Antibody Fv variants against isochorismatase

The target was isochorismatase: MALTLDQLRADVADILGEDPEEIPVDENLVDYGLDSVRLMSLAAAWRRDHGIEVAFADLAEKPALEAWAPLLGVTG

The starting Fv, numbered sequentially along its heavy (H:) and light (L:) chains, was: VH: QVQLVQSGAEVKKPGSSVKVSCKASGYTFTDYAIHWVRQAPGQGLEWIGVIDTESGETAYNQKFKGRATITADKSTSTAYMELSSLRSEDTAVYYCARDMVTPKSSDSGMDVWGQGTLVTVSS VL: QIQLTQSPSSLSASVGDRVTITCSASSSKGYLYWYQQKPGKAPKAWIYKATNLFSGVPSRFSGSGSGTDYTLTISSLQPEDFATYYCQQSSNFDNTFGGGTKVEIK

The two are predicted to dock like this:
Amino acid sequence: MALTLDQLRADVADILGEDPEEIPVDENLVDYGLDSVRLMSLAAAWRRDHGIEVAFADLAEKPALEAWAPLLGVTG
Amino acid sequence: QVQLVQSGAEVKKPGSSVKVSCKASGYTFTDYAIHWVRQAPGQGLEWIGVIDTESGETAYNQKFKGRATITADKSTSTAYMELSSLRSEDTAVYYCARDMVTPKSSDSGMDVWGQGTLVTVSS
Amino acid sequence: QIQLTQSPSSLSASVGDRVTITCSASSSKGYLYWYQQKPGKAPKAWIYKATNLFSGVPSRFSGSGSGTDYTLTISSLQPEDFATYYCQQSSNFDNTFGGGTKVEIK
């Protein structure tokens, strides 16, 4: 099950309570309200729904969609 | 009824360790993260760390420099916090608290708190 | 390092007074939360995302602010509002609490 960029953006928008159009690709998501618990919830959802295994520390290092895309195996 | 019940008060000597338990009931344990927060006598709240109860992933306040270890046992719906190399300044009430954020909800905050566990460190 | 500075550290007011508590963050990151704690009790969730009341919180409480400056206001102080109020912000994957504001009823 591949995660798409649109899906990645939508998942982040949902956990932050924003519209997907408001979620930047290249900006630090901490500035948009991301914290450790929201990131843990995203990782849990991705593990559950897509079988993705990625270290929390790797996601937290650069919390931006463009940095996450290769780590999550995002296509499109 | 959603509830977090903690283990009883502890008296410890400097250099020892303490392990506090936090048993959850009334909800699906693995849907919610558990925080640990402490409060020294007459002082404010200090965050220790958090655990994802499904995966076991943790994040810690760097102040604790690996002295704190947070774990969860899914089979008993119980979270634990162990603090090692205790000092007198570790004397505090230790709280567990459930975070409202889940994979299915963007609501947030530490909505349910345990009753607290007093840990006294004295020689 | 993110710091939250609450002001005042304590205050004393009469029943019916309007009370305002401030929380200033050293950076504009993350969401701000408020907790109420009465002596000998665990904290209670009070306000989330700066302005939203948790269930069961009386409507005389309100929260405002954005960026680095936030306030909690009690429009008409009641005897049961005697408590310490803490702000909290998660930022850079740490959770930080303010030092607390103790509200005493004269």
């Amino acid at each position: 099950m591949a995660l798409t960029l649109d899906q990645l953006r939508a998942d982040v928008a949902d956990i932050l309570g924003e519209d997907p159009e408001e979620i930047p690709v290249d900006e630090n998501l901490v500035d948009y309200g991301l914290d450790s618990v929201r990131l843990m919830s995203l990782a849990a959802a991705w593990r559950r729904d897509h079988g993705i295994e990625v270290a929390f520390a790797d996601l937290a290092e650069k919390p931006a969609l463009e940095a996450w895309a290769p780590l999550l195996g995002v296509t499109g | 009824q959603v509830q977090l019940v903690q283990s009883g008060a502890e008296v410890k000597k400097p250099g020892s360790s303490v392990k506090v338990s936090c048993k959850a009931s009334g909800y699906t344990f693995t849907d919610y993260a558990i925080h640990w927060v402490r409060q020294a006598p007459g002082q404010g709240l200090e965050w220790i760390g958090v655990i994802d109860t499904e995966s076991g992933e943790t994040a810690y306040n760097q102040k604790f420099k690996g002295r704190a270890t947070i774990t969860a046992d899914k089979s008993t719906s119980t979270a634990y916090m162990e603090l090692s190399s205790l000092r007198s300044e570790d004397t505090a009430v230790y709280y567990c608290a459930r975070d409202m954020v889940t994979p299915k909800s963007s609501d947030s905050g530490m909505d349910v708190w345990g009753q607290g566990t007093l840990v006294t460190v004295s020689s | 390092q993110i710091q939250l500075t609450q002001s005042p550290s304590s205050l004393s007011a009469s029943v019916g007074d309007r009370v305002t508590i401030t929380c200033s963050a050293s950076s504009s990151k993350g969401y701000l939360y408020w907790y109420q704690q009465k002596p000998g009790k665990a904290p209670k969730a009070w306000i989330y995302k700066a302005t939203n009341l948790f269930s069961g919180v009386p409507s005389r409480f309100s929260g405002s602010g954005s960026g680095t400056d936030y306030t909690l206001t009690i429009s008409s102080l009641q005897p049961e509002d005697f408590a310490t109020y803490y702000c909290q912000q998660s930022s850079n994957f740490d959770n930080t609490f303010g030092g607390g504001t103790k509200v005493e009823i004269k």

All structures and binding effects described here were predicted by computer, and none was measured at the bench.

The first mutant was H:Val50Tyr/H:Ser108Tyr. In the starting design, the first parent, the valine lay against target Met40 and the serine hydrogen-bonded to target Arg38. The pair was predicted to be severely damaging. The complex could not be modelled reliably; perhaps one or both rings were too bulky.

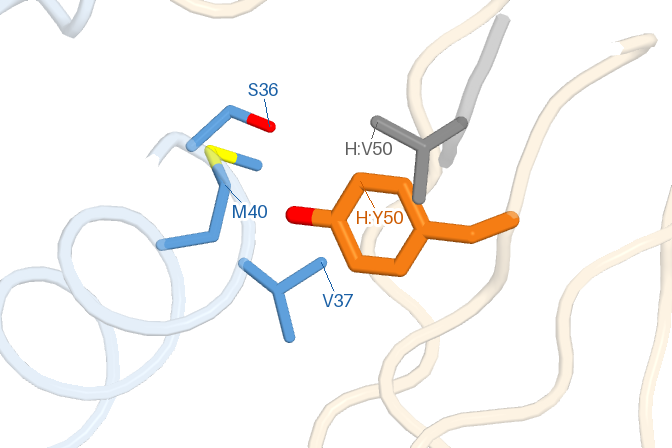
H:Val50Tyr near target Ser36, Val37 and Met40, with the old side chain gray, the new one orange and the target blue. The close-ups each come from a single predicted structure, whose polar contacts are dashed; only those that persist from model to model count as bonds in the text.

In H:Glu57Ile/L:Tyr31Leu, the glutamate had grazed target Met40 and Phe56, while the tyrosine had hydrogen-bonded to the Leu16 backbone and covered Gly33. This mutant ranked level with the parent, which was retained. Isoleucine packed against Met40 and Phe56, but leucine only brushed Arg38, so opposing effects may have cancelled.

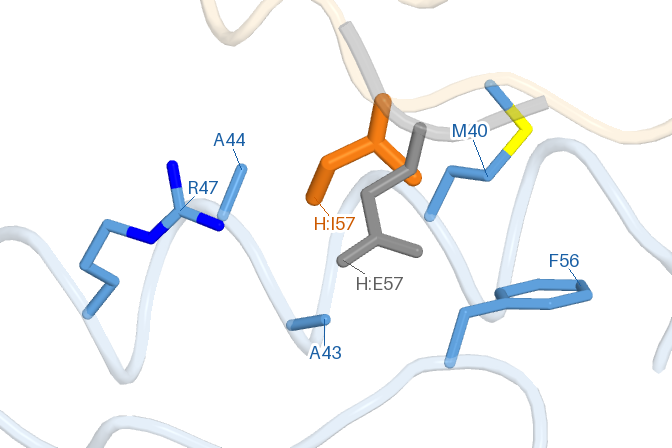
H:Glu57Ile with target Met40, Arg47 and Phe56.

L:Phe93Val removed a ring lying across target Val30, Leu34, Asp35, Ser36, Leu39, Ala60 and Pro63. It was predicted to be tolerated, but was not kept. Valine scarcely reached Ala60, though new hydrogen bonds elsewhere, to the target backbone at Val30, Ser36 and Phe56, may have compensated.

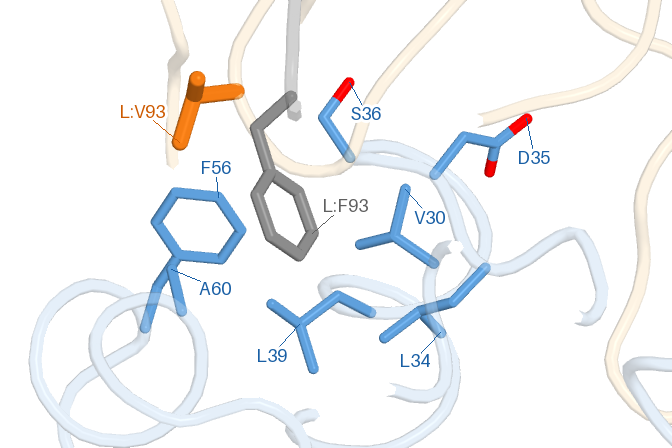
L:Phe93Val with target Val30, Leu34, Leu39 and Ala60.

H:Val50Thr/L:Gly30Asp changed the valine on target Met40 and a glycine skimming Val30 and Gly33. Predicted binding hardly moved, and the parent stayed. Both new residues made only glancing contacts, while H:Glu57 gained a hydrogen bond to the Phe56 backbone. Threonine probably fitted because it is close to valine in size.

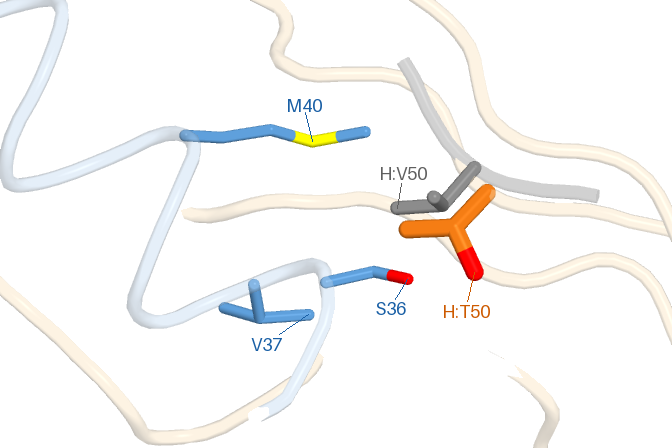
H:Val50Thr beside target Ser36, Val37 and Met40.

H:Asp52Thr replaced an aspartate resting on target Met40. The prediction was neutral, and the edit was dropped. Threonine kept that contact, suggesting the charge was dispensable. Elsewhere, H:Glu57 settled against Met40 and H:Asp99 lost its packing on Val37.

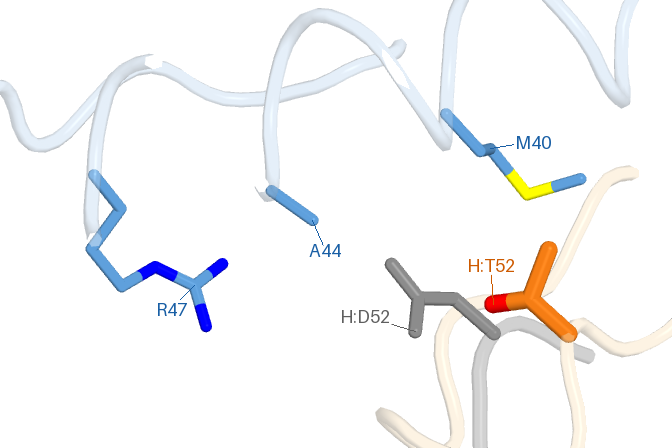
H:Asp52Thr with target Met40, Ala44 and Arg47.

In H:Thr58Met/H:Pro103Asp, the threonine had lightly touched target Met40, and the proline had leaned on Ser41 and Arg48. With no predicted gain or loss, the parent remained. Methionine stayed peripheral, and aspartate formed a salt bridge with Arg48. Charged groups pay to shed water, so the bridge may only have offset the lost packing.

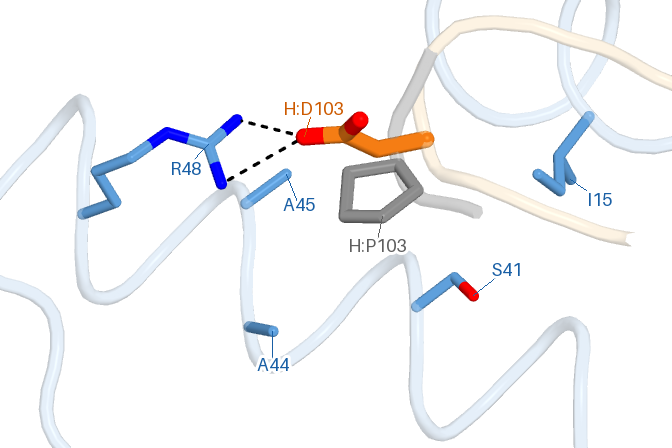
H:Pro103Asp near target Ser41, Ala44 and Arg48.

H:Val101Thr/L:Ser90Asp altered a valine contacting target Ile15, Val37 and Arg38, and a serine hydrogen-bonded to Asp35. The mutant ranked about the same and was set aside. Threonine lost Ile15, and the aspartate sat close to the like-charged Asp35, but its new hydrogen bonds to Ser36 perhaps balanced those costs.

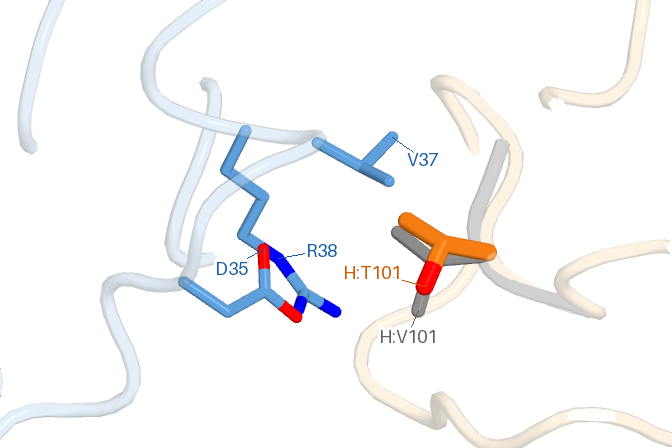
H:Val101Thr with target Asp35, Val37 and Arg38, the parent superimposed on the new pose.

H:Thr102His exchanged a threonine in marginal contact with target Ile15 and Ser41. The edit was predicted to be advantageous, and this mutant became the parent. Histidine itself held no consistent contact, so the effect was probably indirect. H:Glu57 gained packing on Ala55 and a hydrogen bond to the Phe56 backbone, although H:Val101 lost its packing on Arg38, as did L:Tyr31 on Gly33.

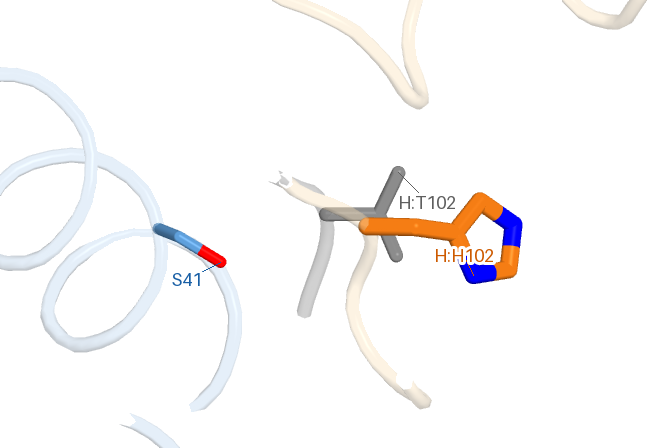
H:Thr102His near target Ser41.

Next came H:Val101Phe/L:Asn92Leu. The valine now packed only against target Val37, and the asparagine just reached Val30. A large predicted gain followed, and both edits were carried forward. Phenylalanine spread over Ile15, Val37, Arg38 and Ser41, while leucine nestled among Val30, Leu34, Asp35, Leu39, Ala60 and Pro63. L:Ser91 also gained a backbone hydrogen bond with Ser36. Burying more nonpolar surface was the likely reason, though neither edit could be credited alone.

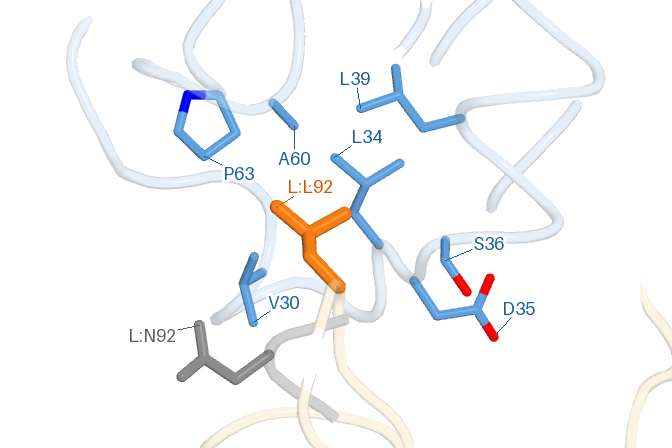
L:Asn92Leu among target Val30, Leu34, Leu39, Ala60 and Pro63.

H:Asp99Ile replaced an aspartate lying against target Val37. The mutant ranked far below the parent. No dependable binding mode emerged, so contacts could not explain the result. Although isoleucine would seem a natural partner for valine, the aspartate may have been supporting the shape of its own loop.

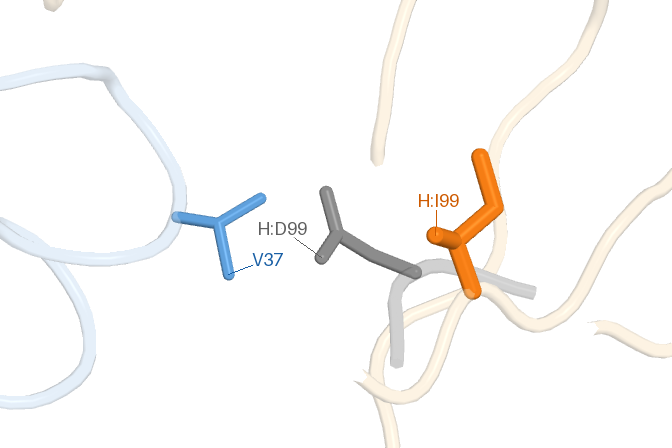
H:Asp99Ile beside target Val37, the mutant superimposed on the parent's pose.

In H:Ala59Phe/L:Ser28Arg, the alanine had sat against target Phe56 and the serine had grazed Asp31. Together the edits were predicted to diminish binding. The new ring reached Ser36 as well as Phe56, and the arginine made no salt bridge. Meanwhile H:Glu57 lost its salt bridge to Arg47 and its hydrogen bond to Phe56, and L:Phe93 came off Phe56, suggesting that the ring crowded its neighbours.

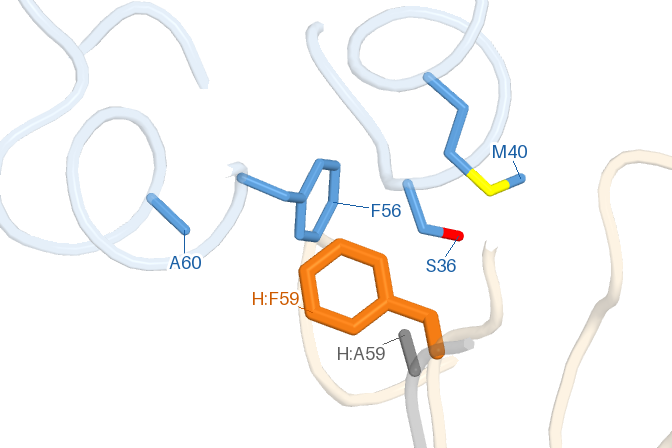
H:Ala59Phe with target Ser36, Met40, Phe56 and Ala60.

H:Asp52Glu lengthened the acidic side chain on target Met40. The result was a predicted loss. Glutamate still lay against Met40, so the contacts gave no clear reason; the extra carbon may have placed the charge less comfortably.

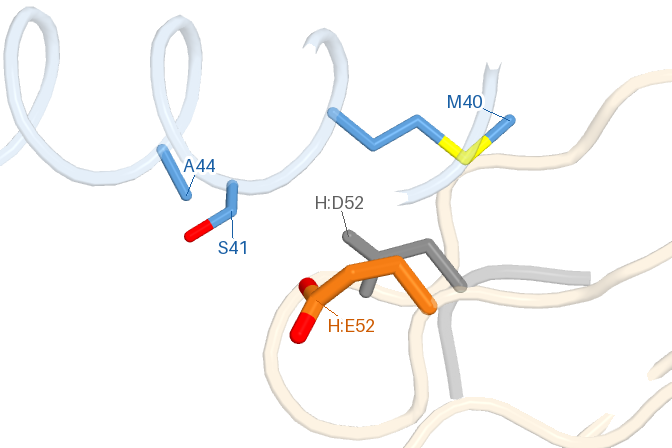
H:Asp52Glu near target Met40, Ser41 and Ala44.

H:Thr58Trp/H:Phe101Tyr changed a threonine skimming target Met40 and Phe56, and the ring covering Ile15, Val37, Arg38 and Ser41. It ranked lower than the parent. Tryptophan hardly engaged the target, and tyrosine retained only Val37 and Arg38. Its hydroxyl may have been unwelcome near Ile15, though the tryptophan could also have contributed.

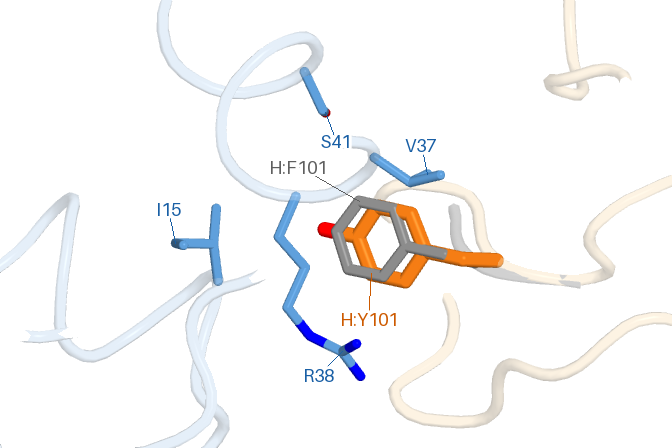
H:Phe101Tyr with target Ile15, Val37, Arg38 and Ser41.

H:Asp52His/H:Ser108Gly replaced the aspartate on target Met40 and the serine hydrogen-bonded to Arg38. The pair was predicted to boost binding and gave the new parent. Histidine contacted both Met40 and Ser41, and H:Glu57 closed onto Met40, while glycine only brushed Arg38. Broader packing by a largely neutral ring may have outweighed the lost hydrogen bond, or glycine may have relaxed its loop.

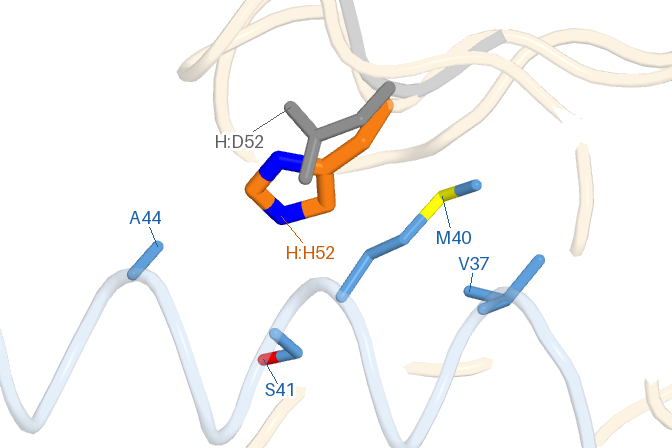
H:Asp52His with target Val37, Met40, Ser41 and Ala44.

In L:Gly30Asp/L:Ser90Ala, the glycine had shared a backbone hydrogen bond with target Val30, and the serine had hydrogen-bonded to Asp35. The edits were predicted to be tolerated and were not adopted. Aspartate made no lasting contact, while alanine still rested on Asp35. Neither hydrogen bond appeared essential.

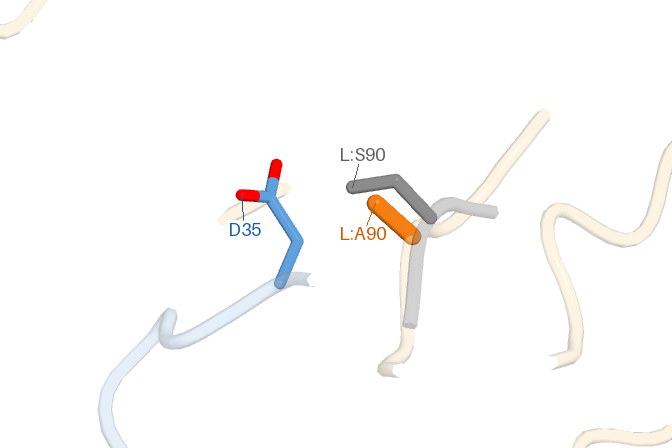
L:Ser90Ala beside target Asp35.

L:Ser91Leu/L:Leu92Phe changed the serine whose backbone bonded to target Ser36 and the leucine in the patch around Leu34 and Leu39. This mutant ranked lower. The new leucine met Val30 but lost the backbone bond, while phenylalanine kept the patch contacts and made its own backbone bond to Ser36. The contacts did not explain the drop, though the added bulk may have strained the fit.

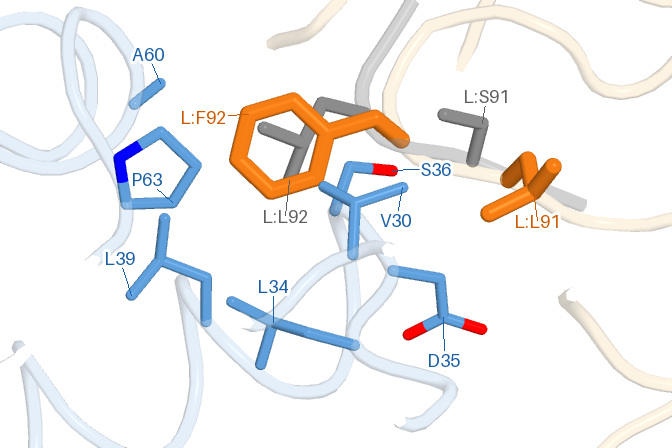
L:Ser91Leu/L:Leu92Phe with target Val30, Leu34, Ser36 and Leu39.

The best design overall carried H:Asp52His/H:Val101Phe/H:Thr102His/H:Ser108Gly/L:Asn92Leu and ranked far above the start, with a confidently modelled interface: VH: QVQLVQSGAEVKKPGSSVKVSCKASGYTFTDYAIHWVRQAPGQGLEWIGVIHTESGETAYNQKFKGRATITADKSTSTAYMELSSLRSEDTAVYYCARDMFHPKSSDGGMDVWGQGTLVTVSS VL: QIQLTQSPSSLSASVGDRVTITCSASSSKGYLYWYQQKPGKAPKAWIYKATNLFSGVPSRFSGSGSGTDYTLTISSLQPEDFATYYCQQSSLFDNTFGGGTKVEIK

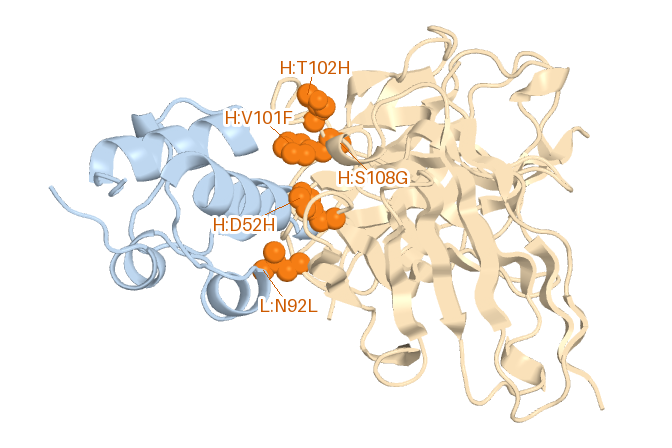
The final complex, with the target pale blue, the binder pale orange and side chains that differ from the start as orange spheres.

Against this target, the predictions favored hydrophobic coverage of two patches: phenylalanine at H:101 over target Ile15, Val37 and Arg38, together with leucine at L:92 among Val30, Leu34, Leu39, Ala60 and Pro63. They also favored histidine at H:52 on Met40 and Ser41, paired with glycine at H:108, and histidine at H:102 despite its lack of stable contact. Aspartate was best retained at H:99, and probably small residues at H:50 and H:59, the latter leaving room for H:Glu57 to engage Arg47 and Phe56.

Mutants that added a salt bridge at H:103 or hydrogen bonds at L:90 brought no predicted advantage. The predictions argued against isoleucine at H:99 and glutamate at H:52. With the caution due to paired edits, they also argued against tyrosine at H:50, H:101 or H:108, a ring at H:59, and extra bulk at L:91 and L:92.